Researcher: The target is a bacterial protein described as bacteriocin-protection, YdeI or OmpD-associated, possibly a single domain of it. The binder is an 88-residue minibinder.

Target sequence: METKDGKQAIYAMSRMEWRRWLEQNSQTERSVWLILYHKKSTVQSVNVNDATEEALCFGWIDSLCKKRDAESYYLTFSPRNPKRSKWSKPNIERAEKMIEQGLMTIQGQRLIDVAKSTGKWELVL

Starting binder: QPPFTPAERRRLAREFYRRYLAGWPPRVREQIDRFFFGDDEDGEVELPVSADASPEEEREEARLLRQSLEFPDGPGADEFEAYLARLR

What is the site like?

Modeller: It spans the target's strand from Ile61 to Lys67, nearby helices, and loops containing His38 and Arg80 to Ser88. A binder loop runs along that strand, flanked by the binder's second and third helices. All structures and binding outcomes here are computational estimates, with nothing measured.

Researcher: The starting binder is our baseline, and the first round is Phe36Thr/Arg66Leu. Phe36 grazes the target's His38 and Lys67. Arg66, in the third helix, hydrogen-bonds to the target's Val48 backbone, Asn49 and Thr52, and forms a salt bridge with Asp62. What happens?

Modeller: Predicted affinity is much lower, and no reliable complex emerges. Leucine cannot make arginine's polar contacts, a plausible cause, though Phe36Thr may contribute. The baseline stays.

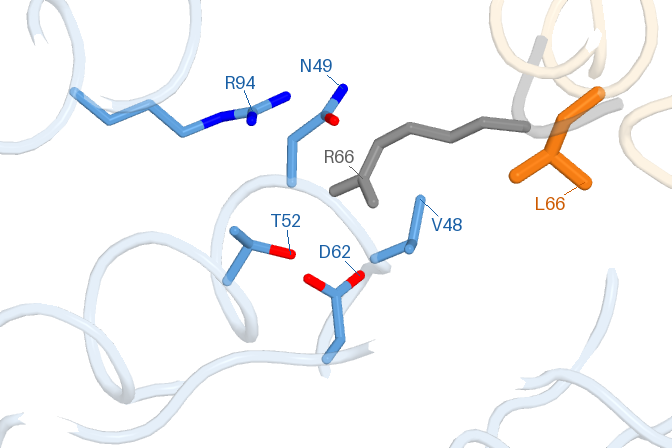
Arg66Leu overlaid on the baseline's pose near target Asn49, Thr52 and Asp62, with the old side chain gray, the new orange and target residues blue. In every panel, a dashed line is a polar contact in that particular model; a bond that most other predictions lack is treated as absent in the text.

Researcher: What about Ser54Val/Leu69Ile? Ser54, in the loop, has no lasting target contact, while Leu69, in the third helix, rests against the target's Cys65 and Tyr73.

Modeller: The pair is predicted to be beneficial and becomes the baseline. Val54 makes no lasting contact either, and Ile69 keeps only Cys65. Binder Ser50 shifts from the target's Ser63 to Asp62, and binder Asp52 gains packing against target Arg80. The loop may sit better, but neither mutation can be credited alone.

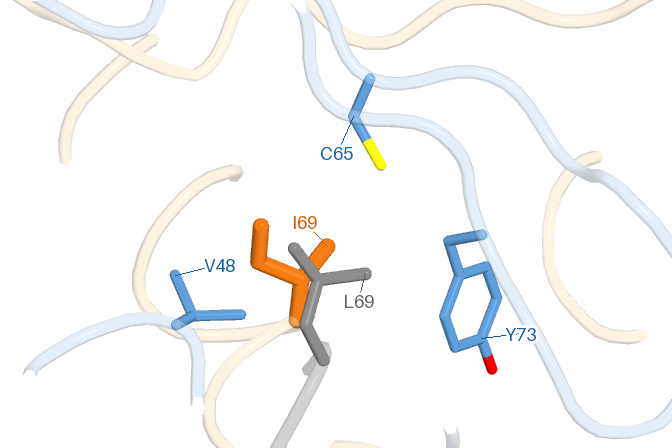
Leu69Ile with target Val48, Cys65 and Tyr73.

Researcher: Next is Asp52Leu/Glu81Gln. The loop's Asp52 pairs with the target's Arg80, hydrogen-bonds to Ser85, Ser88 and Asn91, and lies against Trp87. Glu81 only brushes target Lys40.

Modeller: This is expected to reduce affinity sharply, so it is dropped. With no dependable pose, I can only infer that a pocket offering a positive charge and hydrogen-bond donors is poorly served by leucine.

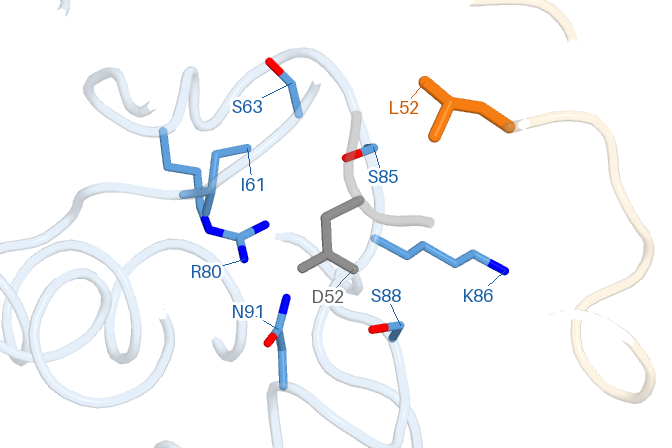
Asp52Leu overlaid on the baseline's pose, with target Arg80, Ser88 and Asn91.

Researcher: And Phe35Leu/Glu46Gln/Pro48Ile/Glu81Ala? Phe35, in the second helix, covers the target's Cys65, Lys66 and Lys67. The loop's Glu46 touches target Leu64 and pairs with Lys66. Pro48 skims target Ser63 and Leu64, and Glu81 skims Lys40.

Modeller: Predicted affinity is far lower, without a credible pose, and the baseline holds. Losing an aromatic ring and a negative charge along the same strand could explain it, but the mutations can't be separated.

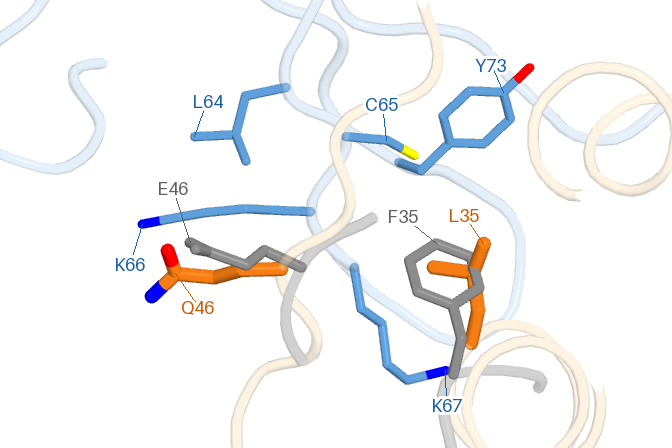
Phe35Leu and Glu46Gln with target Leu64, Cys65, Lys66 and Lys67.

Researcher: How does Pro48Val/Asp73Glu fare? Pro48 has that faint contact with the strand, and Asp73, in the third helix, hydrogen-bonds to the target's His38.

Modeller: It is predicted to be neutral and isn't adopted. Binder Val48 touches as lightly as proline, Glu73 trades the target's His38 for Lys39, and Ile69 loses target Cys65. The changes may be minor or may cancel out.

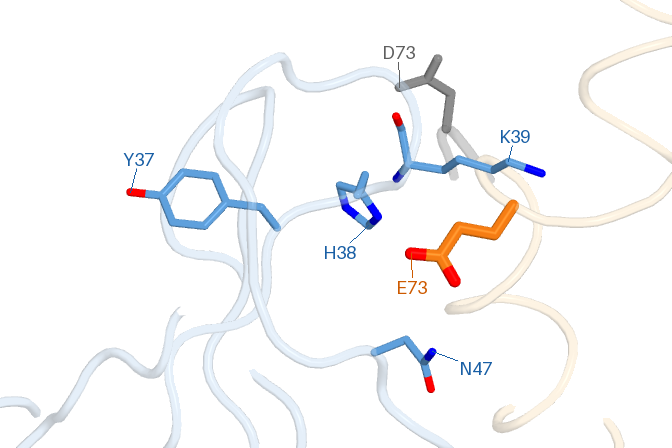
Asp73Glu near target His38 and Lys39, with the old binder overlaid on the new pose.

Researcher: Now Asp52Val/Glu70Lys. Asp52 sits among the target's Arg80, Ser88 and Asn91, and Glu70, in the third helix, forms a salt bridge with target Arg94.

Modeller: The prediction is strongly deleterious, with no trustworthy complex, so both are discarded. Valine cannot pair with Arg80, and lysine would put a positive charge near Arg94. Either could be responsible.

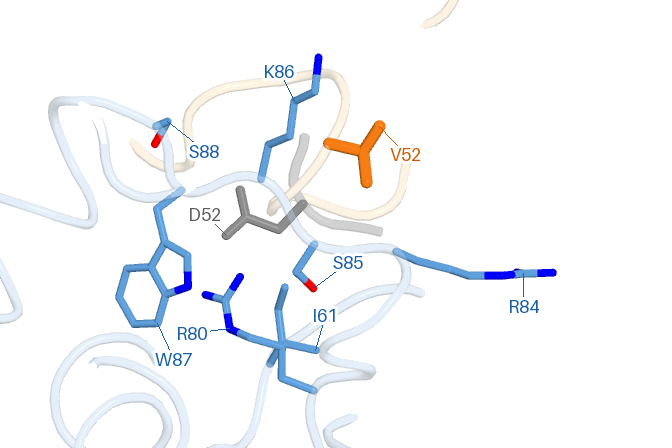
Asp52Val with target Arg80, Trp87 and Ser88.

Researcher: What of Pro48Tyr/Ser50Asn/Ile69Leu/Asp73Asn? Pro48 hardly reaches the strand, and Ser50 hydrogen-bonds to the target's Asp62 backbone. Ile69 contacts target Cys65, and Asp73 bonds to His38.

Modeller: Predicted affinity is higher, making this the baseline. Tyr48 lies on the target's Leu64. Asn50 keeps the backbone bond and adds hydrogen bonds to the side chains of target Asp62 and Asn91. The restored Leu69 meets target Tyr73, and Asn73 moves to target Lys40. The ring's extra surface and an amide that both donates and accepts hydrogen bonds are plausible contributors, though neither is isolated.

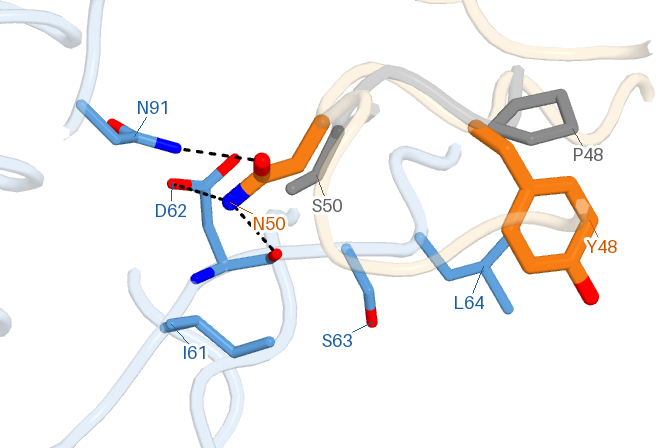
Ser50Asn and Pro48Tyr with target Asp62, Leu64 and Asn91.

Researcher: Then comes Trp24Tyr/Leu47Ile. Trp24, in a loop, has no persistent target contact, and Leu47 makes a backbone hydrogen bond with the target's Cys65.

Modeller: These are expected to reduce affinity and are left behind. Ile47 keeps the bond and Tyr24 stays clear of the target. Binder Tyr48 and Leu69 even gain contact with target Ser63 and Val48 respectively, so the contacts don't explain the result.

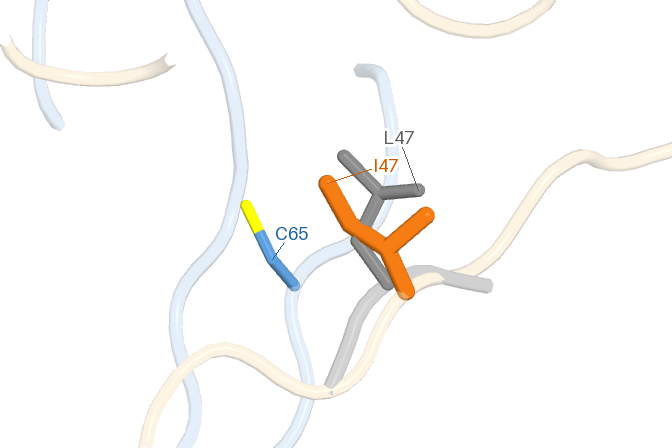
Leu47Ile beside target Cys65.

Researcher: What does Phe35Leu/Glu46Asp do? In this baseline Phe35 spans the target's Cys65, Lys66, Lys67 and Tyr73, while Glu46 touches Leu64 and pairs with Lys66.

Modeller: Predicted affinity is much lower, and we keep the baseline. Leu35 reaches only Lys67. Asp46 retains the salt bridge, but both it and binder Glu44 stop packing against target Lys66. The smaller side chains probably leave the strand less well covered.

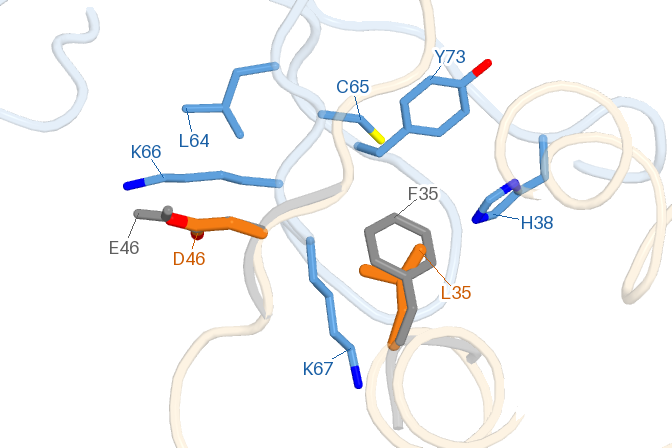
Phe35Leu and Glu46Asp with target Leu64, Cys65, Lys66, Lys67 and Tyr73.

Researcher: Consider Phe35Gln/Val49Lys/Asp52Glu/Asn73Asp. Phe35 covers that same patch, and the loop's Val49 bonds to the target's Ser63 backbone and touches Cys65. Asp52 pairs with target Arg80, and Asn73 contacts Lys40.

Modeller: The set is predicted to be highly deleterious and is rejected. No convincing pose forms. Polar side chains may suit the surface around Cys65 poorly, and glutamate may be too long for aspartate's pocket.

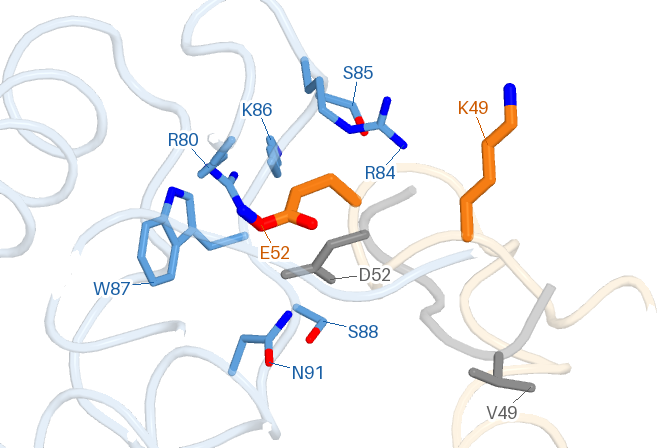
Asp52Glu and Val49Lys, with target Arg80, Ser88 and Asn91.

Researcher: And Ala53Lys/Arg66Lys/Leu69His/Pro72Ser? The loop's Ala53 touches the target's Ser63, and Arg66 engages Asn49, Thr52 and Asp62. Leu69 meets target Tyr73, and Pro72, also in the third helix, leans on His38 and Lys40.

Modeller: Expected affinity is far lower, so the baseline is unchanged. Binder Lys66 keeps the target's Asp62 and Thr52 but loses Asn49, and Ser72 merely grazes Lys39. Lys53 adds target Ile61, His69 adds Cys65, and salt bridges appear elsewhere. More contacts need not mean a better fit: lysine may be an incomplete substitute for arginine, or histidine too polar here.

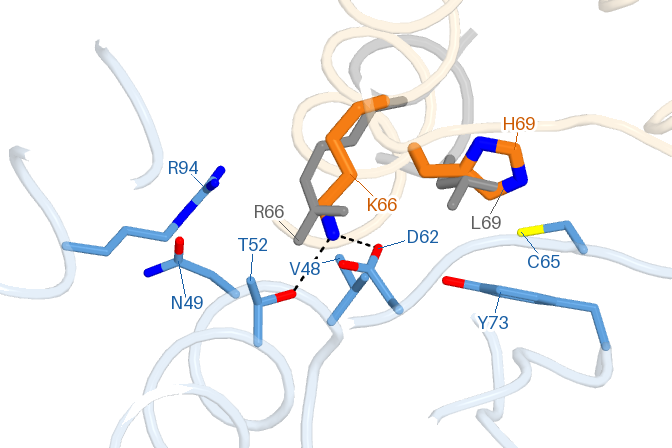
Arg66Lys and Leu69His with target Asn49, Thr52, Asp62, Cys65 and Tyr73.

Researcher: How about Arg18Glu/Leu47Ile? Arg18, in the first helix, has no stable target contact, and Leu47 has its backbone bond to target Cys65.

Modeller: Predicted affinity is lower, and neither is kept. Glu18 stays off the target, while Ile47 holds the bond and also packs against Cys65, so contacts offer no explanation. Both rounds with Leu47Ile fare worse, which casts suspicion on isoleucine's branching near the backbone, though it never appears alone.

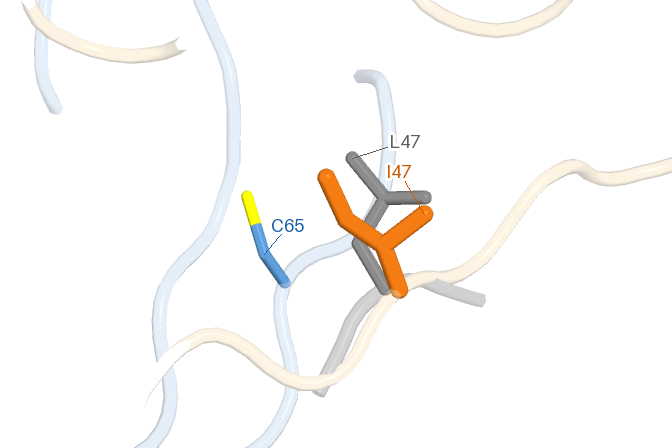
Leu47Ile with target Cys65.

Researcher: Next, Phe35Leu/Ala51Val. Phe35 lies over the target's Cys65 to Lys67 and Tyr73, and the loop's Ala51 just brushes target Ser88.

Modeller: This is expected to reduce affinity greatly and is set aside. Val51 settles against Ser88, but Leu35 again holds only Lys67. The same loss alongside a different partner mutation suggests that the phenyl ring's reach matters.

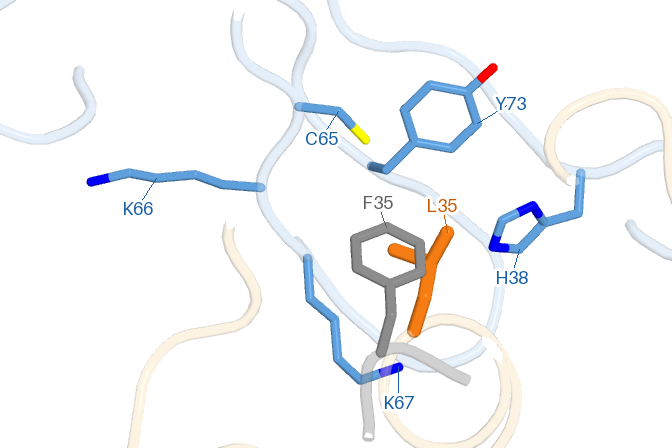
Phe35Leu with target Cys65, Lys66, Lys67 and Tyr73.

Researcher: What happens with Phe35Trp/Glu44Tyr/Asp52Glu/Arg66Glu? Phe35 covers the strand, and the loop's Glu44 pairs with the target's Lys4 and Lys66, near Asp5. Asp52 pairs with target Arg80, and Arg66 with Asp62.

Modeller: The predicted effect is severely deleterious, and no pose is reliable. The baseline stands. Glu66 would face the like-charged target Asp62, and Tyr44 cannot form salt bridges. Amid those changes, tryptophan and the longer acid can't be judged individually.

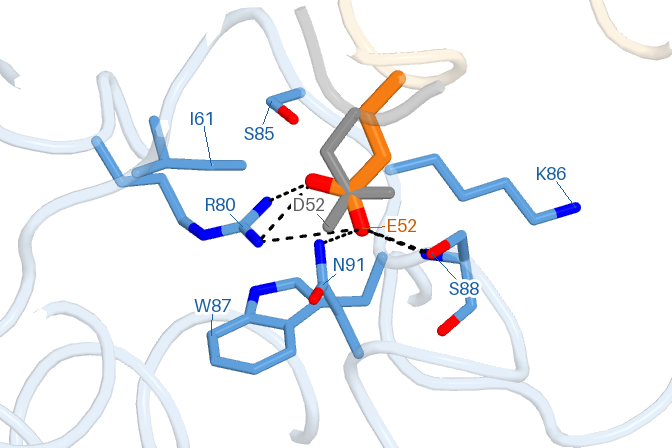
Asp52Glu with target Arg80, Trp87, Ser88 and Asn91.

Researcher: And Val49Leu/Arg66Gln? Val49 contacts the target's Ser63 and Cys65. Arg66 binds target Asn49, Thr52 and Asp62, while sitting near the positive Arg94.

Modeller: Predicted affinity is lower, so we don't carry it forward. Leu49 keeps valine's contacts and adds target Leu75. Gln66 hydrogen-bonds to Arg94 but gives up arginine's partners, and binder Asn50 loses its bond to the Asp62 backbone. That weakened network probably outweighs any relief from charge repulsion.

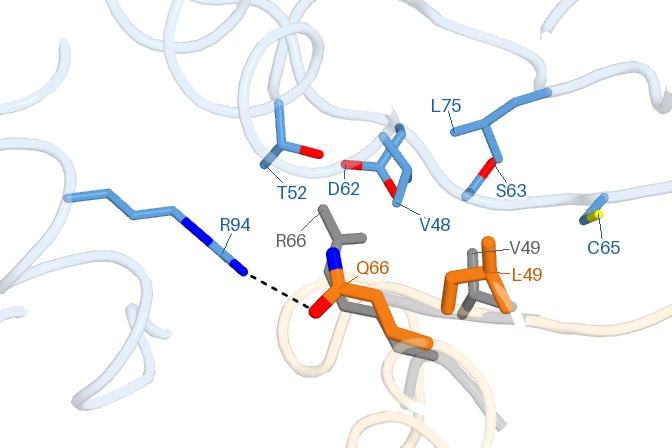
Val49Leu and Arg66Gln with target Asp62, Cys65, Leu75 and Arg94.

Researcher: What about Pro72Val/Pro75Glu, both in the third helix? Pro72 rests on the target's His38 and Lys40, and Pro75 has no consistent target contact.

Modeller: These are expected to enhance affinity and enter the baseline. Neither new residue steadily touches the target. Elsewhere, binder Arg59 gains contact with target Lys86 and a salt bridge to Glu122, and Glu70 pairs with target Arg94. Phe35 loses its backbone bond to Lys67, and Asn73 leaves Lys40. Proline lacks the backbone NH that helices use, so its removal may let this helix settle better.

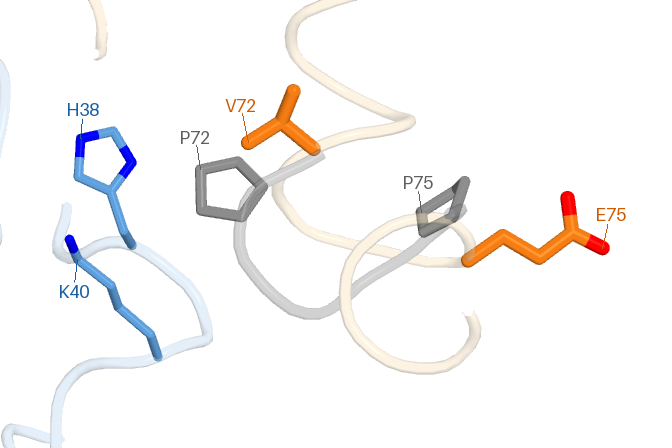
Pro72Val and Pro75Glu with target His38 and Lys40.

Researcher: Which design comes out best overall?

Modeller: That last baseline, which carries Pro48Tyr/Ser50Asn/Ser54Val/Pro72Val/Asp73Asn/Pro75Glu. Its predicted affinity is much higher than the starting binder's, and its interface is modelled with confidence.

Final binder: QPPFTPAERRRLAREFYRRYLAGWPPRVREQIDRFFFGDDEDGEVELYVNADAVPEEEREEARLLRQSLEFVNGEGADEFEAYLARLR

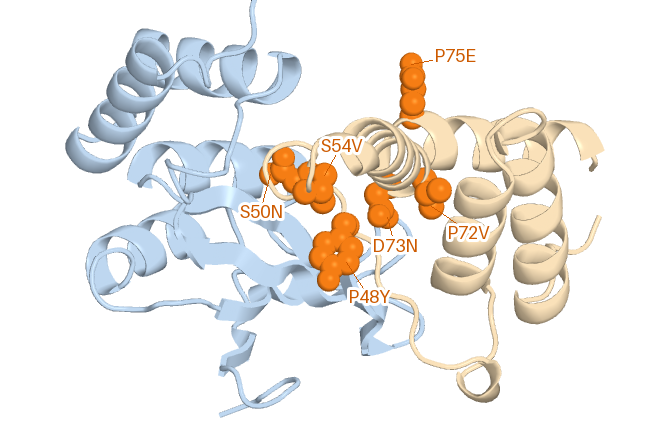
The final complex, with the target pale blue, the binder pale orange and side chains that differ from the start as orange spheres.

Researcher: So what does this target want from a binder?

Modeller: Mutations always come in groups here, so single positions are inferences. The predictions favor a loop whose Leu47 and Val49 pair backbone to backbone with the target's Cys65 and Ser63, with Phe35 covering Cys65 to Lys67 and Tyr73. They favor a short acid, Asp52, for the target's Arg80, Ser88 and Asn91, and Arg66 for its Asp62 and Thr52. Binder Glu44 and Glu46 suit target Lys66, and Glu70 suits Arg94.

The best design also has an aromatic Tyr48 on target Leu64, an amide at position 50 linking target Asp62 and Asn91, and no proline at 72 or 75. The predictions argue against shrinking Phe35, replacing Asp52 or Arg66 even with the same charge, and putting isoleucine at 47.